# A nanobody at the strands of a prophage integrase

Target, a prophage integrase from Escherichia coli: MALTDAKIRAAKPTDKAYKLTDGAGMFLLVHPNGSRYWRLRYRILGKEKTLALGVYPEVSLSEARTKRDEAPKTDFGGG

Starting binder, a nanobody: DVQLVESGGGLVQPGGSLRLSCAASGDTSSIFFEGWYRQAPGKQRELVATIFDDGGTNYADSVKGRFTISRDNAKNTVYLQMNSLRPEDTAVYYCNAYAFDSDDRLEEYWGQGTLVTVSS

Computed backbone of the complex, before any changes:
Amino acid sequence: MALTDAKIRAAKPTDKAYKLTDGAGMFLLVHPNGSRYWRLRYRILGKEKTLALGVYPEVSLSEARTKRDEAPKTDFGGG
Amino acid sequence: DVQLVESGGGLVQPGGSLRLSCAASGDTSSIFFEGWYRQAPGKQRELVATIFDDGGTNYADSVKGRFTISRDNAKNTVYLQMNSLRPEDTAVYYCNAYAFDSDDRLEEYWGQGTLVTVSS
């Protein structure tokens, strides 16, 4: 299920980390430190990798989705 | 599963330094991120530092600029370099890790802790 701003605002930090999945490998990590991190998990040749896309709320849900969609270009574009 | 073993704790004078180690064994390839927590007597456990699988780090404000978290991937070991130690840093320090399981869920693992005492 895709995330909404309402789901994100309702997600409170606890003493355990947990994640909220958006789709296409992107999720929001709700960390016990109180921060909420946008992360992208994807597979390349059978190996899974995780990339940082930013910190909520500095990076909004829509901005995180944009960064997710641009991440392969950024990884290969700067050569 | 994952097992974590902390070491490097001890007694140190204010202003001194220690380096803690957290050696991971077992199914370590699935570890997403690790962290150090500490618990002083009579207080709640607090997060000190976090390191992610891509190398990103975060610190509690109380230790920023004094503590450095790092990882040696070849040894599956996370370090906490603690400089300019103060009596308020006295605590049992715990390593923890979060790993993805086969169902893409996060599983939490803890070490047994290592005592750091900072006193004159």

The site is a set of strands and adjoining loops. The target's Phe27, Leu29 and Tyr37 offer nonpolar surface, accompanied by His31 and the basic side chains of Lys16, Lys19, Arg39 and Arg41. The nanobody meets them mainly with its three variable loops, CDR1, CDR2 and CDR3. Numbering is sequential along each chain and follows no antibody scheme.

All structures and outcomes here are computed, and none has been tested by experiment. Each variant is made from, and compared with, the working design, the best binder up to that point.

## The aromatic and acidic residues of CDR2 and CDR3

With alanine in place of Tyr98 and aspartate in place of Glu108, both in CDR3, the predicted grip loosens sharply. Tyr98 normally rests against the target's Lys16 and Ala17 and hydrogen-bonds to the Ala17 backbone, while Glu108 touches the same lysine. Alanine offers neither ring nor hydroxyl, a plausible cause, but the variant has no reliable pose to examine.

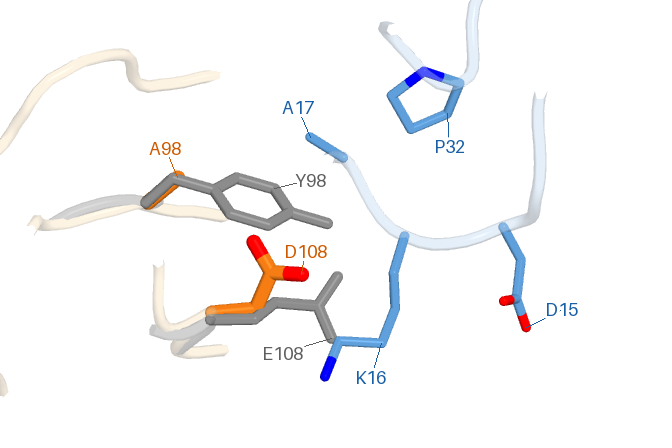
Alanine at 98 and aspartate at 108 overlaid on the earlier pose near target Lys16 and Ala17, with old side chains gray, new ones orange and target residues blue. Only one of the repeated predictions is pictured each time, with dashes for its possible hydrogen bonds; the text counts only contacts that most of the models share.

The binder with tyrosine in place of Phe52 and glutamate in place of Asp54 is predicted to fall far short of the working design. In CDR2, Phe52 lies against the target's Leu29, Tyr37 and Arg39, and Asp54 forms a salt bridge with that arginine. No dependable complex emerges, so the added hydroxyl or the longer acid may fit poorly.

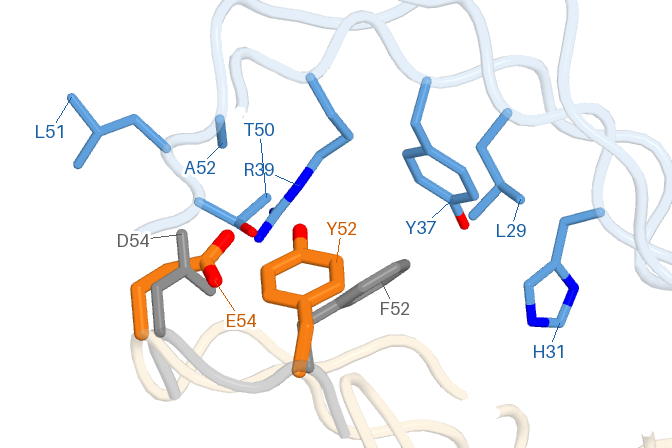
Tyrosine at 52 and glutamate at 54 overlaid on the earlier pose near target Leu29, Tyr37 and Arg39.

The next change is asparagine in place of Asp104 and valine in place of Leu106, in CDR3. The computed effect is a much looser hold, with no settled pose. Asp104 pairs with the target's Lys19 and Arg41, and Leu106 covers target Tyr18. Asparagine gives up the charge and valine some reach, and either could matter.

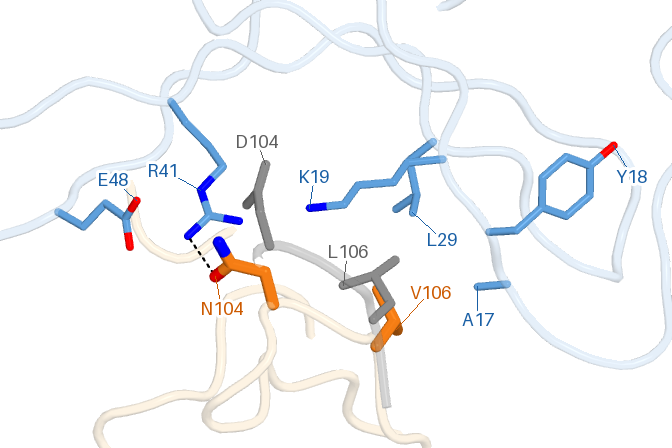
Asparagine at 104 and valine at 106, with target Tyr18, Lys19 and Arg41.

With methionine in place of Gly56 and aspartate in place of Glu108, predicted binding improves. Methionine gives CDR2 a new nonpolar contact with the target's Tyr37, and the shorter acid gains a salt bridge to target Lys16. Both are carried forward, though their shares cannot be separated. Since Asp108 is acceptable here, the first variant probably suffers from losing Tyr98.

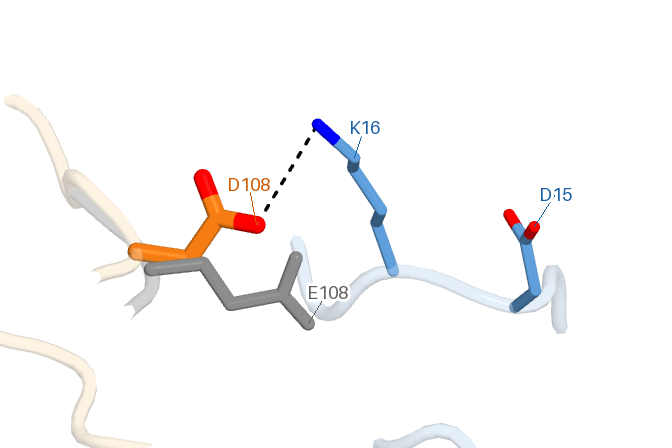
Aspartate at 108 beside target Asp15 and Lys16.

Putting arginine in place of Tyr98 and valine in place of Leu106 greatly lowers predicted affinity and leaves the pose uncertain. In the working design these residues touch the target's Ala17 and Lys19, respectively. Arginine trades a ring for positive charge near target lysines, but valine at 106 has featured in a large loss before and remains equally suspect.

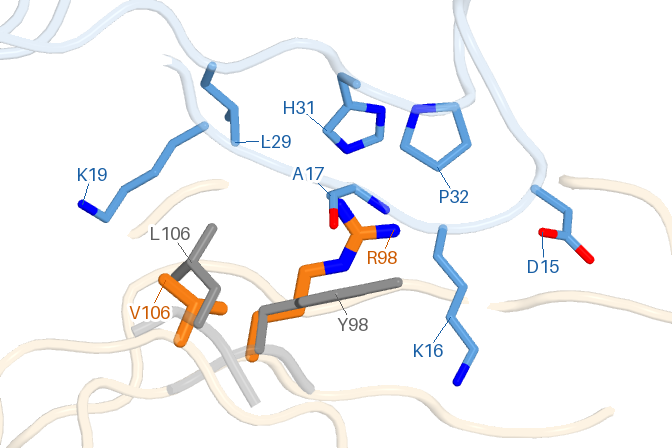
Arginine at 98 and valine at 106 overlaid on the earlier pose near target Lys16, Ala17 and Lys19.

The modelled grip weakens greatly with leucine in place of Phe100 and glycine in place of Asp104. Phe100, in CDR3, nestles among the target's Lys19, Phe27 and Arg41, and Asp104 complements both basic residues. The variant finds no convincing pose. Glycine removes the charge and may make the loop floppier, so leucine cannot be judged alone.

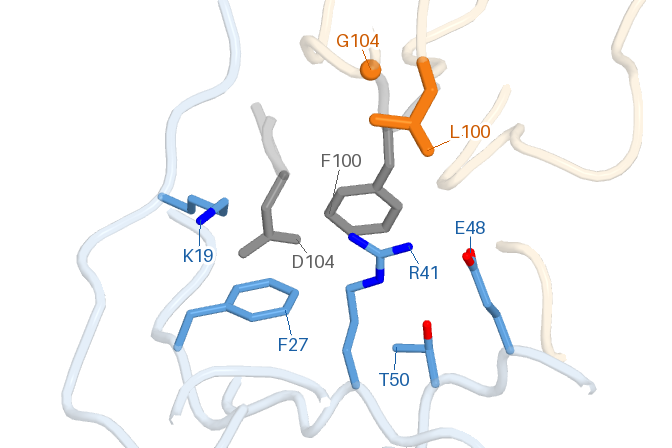
Leucine at 100 and glycine at 104 overlaid on the earlier pose near target Lys19, Phe27 and Arg41.

A binder with tyrosine in place of both Asp53 and Phe100 is expected to underperform the working design badly. Its placement cannot be trusted. The first substitution removes a CDR2 salt bridge to the target's Arg39, while the second brings a hydroxyl to the packing around target Phe27.

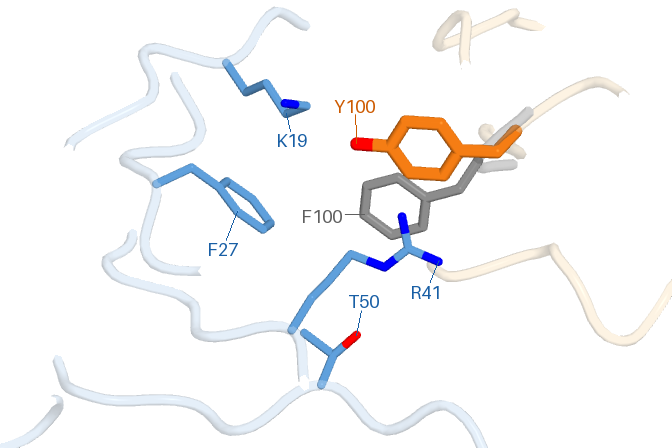
Tyrosine at 100 overlaid on the earlier pose near target Lys19, Phe27 and Arg41.

## Around the target's Leu29, His31 and Tyr37

Leucine in place of Phe33, in CDR1, comes with aspartate in place of Gly55, in CDR2, and the predicted hold is tighter. The local contacts do not explain this. Phe33 packs against the target's Ala17, Leu29 and His31, whereas leucine only grazes the first two, and Asp55 has no lasting partner. Elsewhere, the binder's Arg45 gains a salt bridge to target Asp15, perhaps through a small resettling. Both substitutions join the working design.

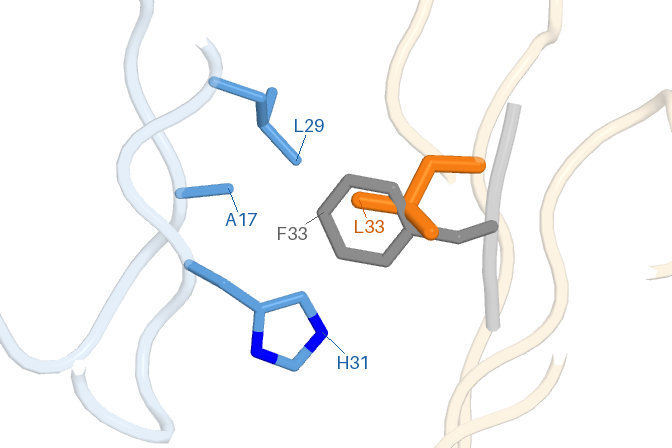
Leucine at 33 with target Ala17, Leu29 and His31.

With aspartate in place of Met56 and isoleucine in place of Leu106, predicted binding suffers. The pose shifts: position 56 leaves the target's Tyr37 for Lys47 and Lys49, and position 106 leaves target Tyr18 and Lys19 for Lys67, Glu70 and Ala71. Asp56 forms salt bridges with its new neighbours, but these apparently do not repay the loss of the earlier fit.

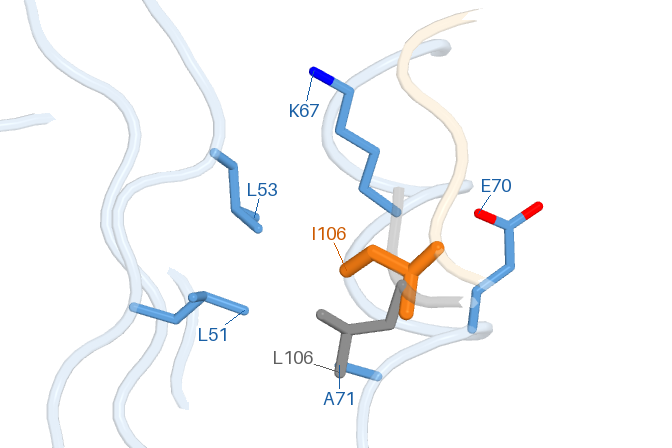
Isoleucine at 106 near target Lys67, Glu70 and Ala71, with the old binder overlaid on the new pose.

Glycine in place of Leu33, with leucine in place of the binder's Thr50, cuts computed affinity steeply. Glycine loses the light CDR1 contact with the target. In CDR2, leucine reaches the target's Tyr37 but cannot reproduce threonine's hydrogen bond to target His31. Tyr98 also loses its bond to the target backbone, and new hydrogen bonds elsewhere seem not to compensate.

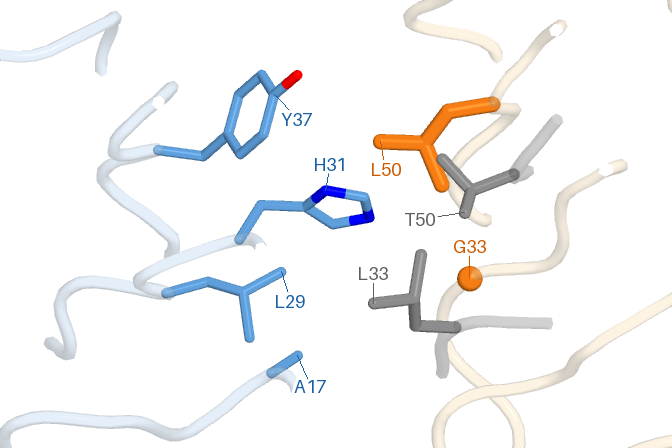
Leucine at 50 and glycine at 33 with target Ala17, Leu29, His31 and Tyr37.

The predicted grip neither tightens nor loosens appreciably with isoleucine in place of both Phe32 and Phe100. Ile32, in CDR1, keeps the target's Phe27 and Thr50 but loses Leu29. Ile100 keeps target Lys19, Phe27 and Arg41 but loses Thr50, while the binder's Asp104 gains a hydrogen bond to target Thr21. In this pairing, nonpolar bulk appears to suffice without rings. The phenylalanines stay.

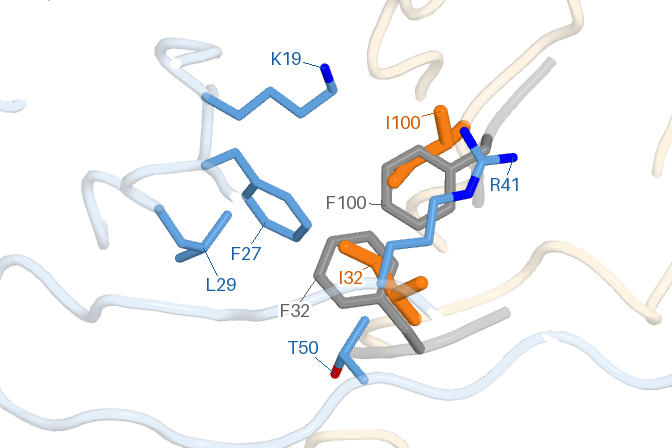
Isoleucines at 32 and 100 with target Lys19, Phe27, Leu29, Arg41 and Thr50.

The binder with methionine in place of Phe52 and tyrosine in place of Met56 roughly matches the working design in predicted strength, and is not adopted. Met52 gives up the target's His31 but still covers Leu29, Tyr37 and Arg39, and Tyr56 takes over the contact with target Tyr37. Flexible methionine can evidently stand in for the ring, which suggests that covering this surface counts for more than aromaticity.

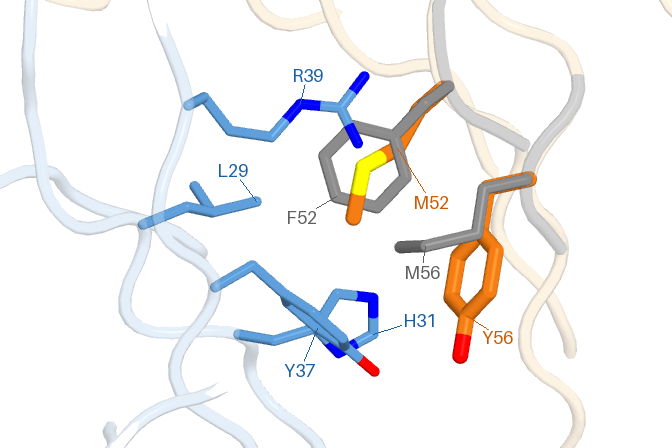
Methionine at 52 and tyrosine at 56 with target Leu29, His31, Tyr37 and Arg39.

## Around the target's Lys19, Phe27 and Arg41

Arginine in place of Phe100 is paired with glycine in place of Leu106. The modelled hold is far looser, and no credible pose results. Arginine would bring positive charge beside the target's Lys19 and Arg41, where phenylalanine packs, and glycine strips away the side chain covering target Tyr18 and Lys19. Either could be responsible.

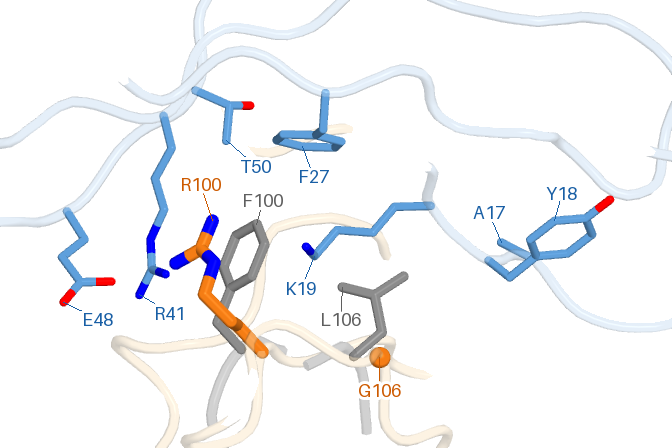
Arginine at 100 and glycine at 106 overlaid on the earlier pose near target Tyr18, Lys19, Phe27 and Arg41.

As for glutamate in place of Ser30 with leucine in place of Asp54, predicted binding suffers heavily. Ser30, in CDR1, only brushes the target's Arg41 and Glu48, so an acid there could meet attraction or repulsion. Leucine abolishes the Asp54 salt bridge to target Arg39. Without a reliable pose, the cause remains open.

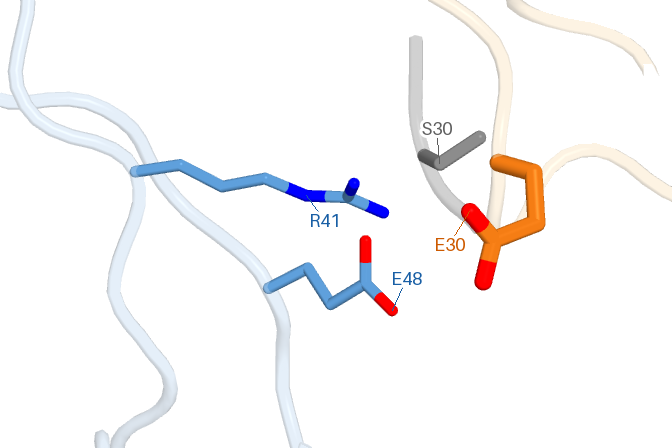
Glutamate at 30 overlaid on the earlier pose near target Arg41 and Glu48.

Isoleucine in place of both Phe32 and Leu106 lowers expected affinity a great deal. Ile32 loses the target's Phe27 and Leu29, keeping only Thr50, and Ile106 keeps target Lys19 but loses Tyr18. The binder's Thr50 also loses its hydrogen bond to target His31. Because Ile32 is tolerated alongside Ile100, suspicion falls on position 106 or on the combination. Like valine, isoleucine branches close to the backbone and may fit there less well than leucine.

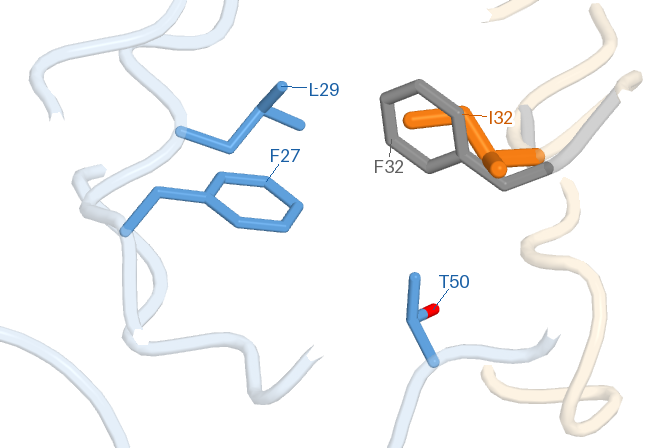
Isoleucine at 32 with target Phe27, Leu29 and Thr50.

The predicted grip tightens with alanine in place of both Asp101 and Glu107, and both are kept. Neither CDR3 position contacts the target steadily, before or after, so the effect is presumably indirect. The binder's Ser29 gains a backbone hydrogen bond to target Glu48, which Phe100 now also touches. Asp104 loses its salt bridge to target Arg41 and gains a hydrogen bond to Thr21. Removing unpaired acids may let the loop settle differently.

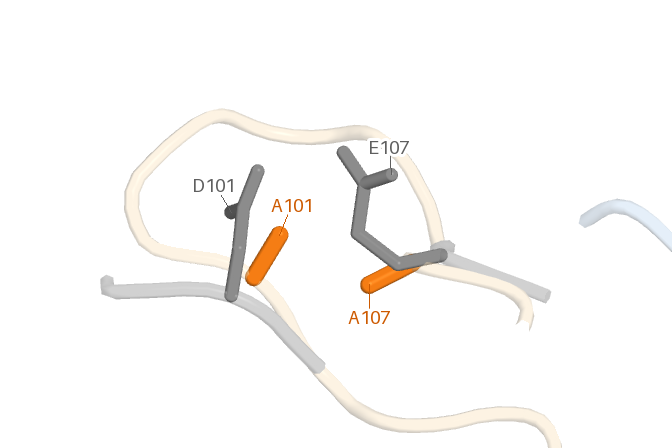
Alanines at 101 and 107, with no target residue close enough to be drawn.

The binder with tryptophan in place of Phe32 and asparagine in place of Asp104 is predicted to bind far less well than the working design, and lacks a trustworthy pose. The larger ring may crowd the target's Phe27, Leu29 and Thr50, where phenylalanine sits. Asparagine again forfeits the salt bridge to target Lys19, a loss shared by every variant at 104.

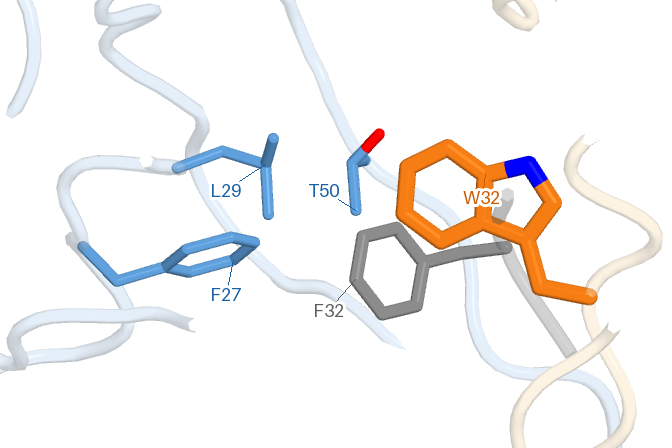
Tryptophan at 32 overlaid on the earlier pose near target Phe27, Leu29 and Thr50.

## The interface as a whole

The best design carries Leu33, Asp55, Met56, Ala101, Ala107 and Asp108. Its interface is modelled with confidence, and its predicted binding is far better than that of the starting nanobody.

Its sequence: DVQLVESGGGLVQPGGSLRLSCAASGDTSSIFLEGWYRQAPGKQRELVATIFDDDMTNYADSVKGRFTISRDNAKNTVYLQMNSLRPEDTAVYYCNAYAFASDDRLADYWGQGTLVTVSS

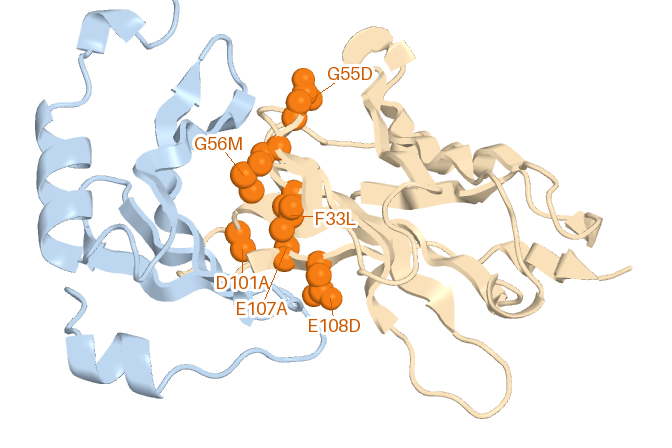
The final complex, with the target pale blue, the binder pale orange and side chains that differ from the start as orange spheres.

Because substitutions come in pairs, the lessons for single positions are inferences. The predictions favor nonpolar side chains at binder positions 32, 52, 56 and 100, covering the target's Phe27, Leu29 and Tyr37. Phenylalanine serves at 32, 52 and 100 and methionine at 56, with some alternatives tolerated in particular pairings. Position 33 needs no ring.

They also favor aspartates facing the target's basic residues: 53 and 54 at Arg39, 104 at Lys19 and 108 at Lys16. The binder's Thr50 supplies a hydrogen bond to target His31, Tyr98 another to the backbone of target Ala17, and Leu106 covers target Tyr18 and Lys19. Every variant that replaces Thr50, Asp53, Asp54, Tyr98, Asp104 or Leu106 fares worse, even when the change looks conservative. The predictions argue against disturbing those residues, against arginine at 98 or 100 beside this basic surface, and against keeping the pair of unpartnered acids at 101 and 107.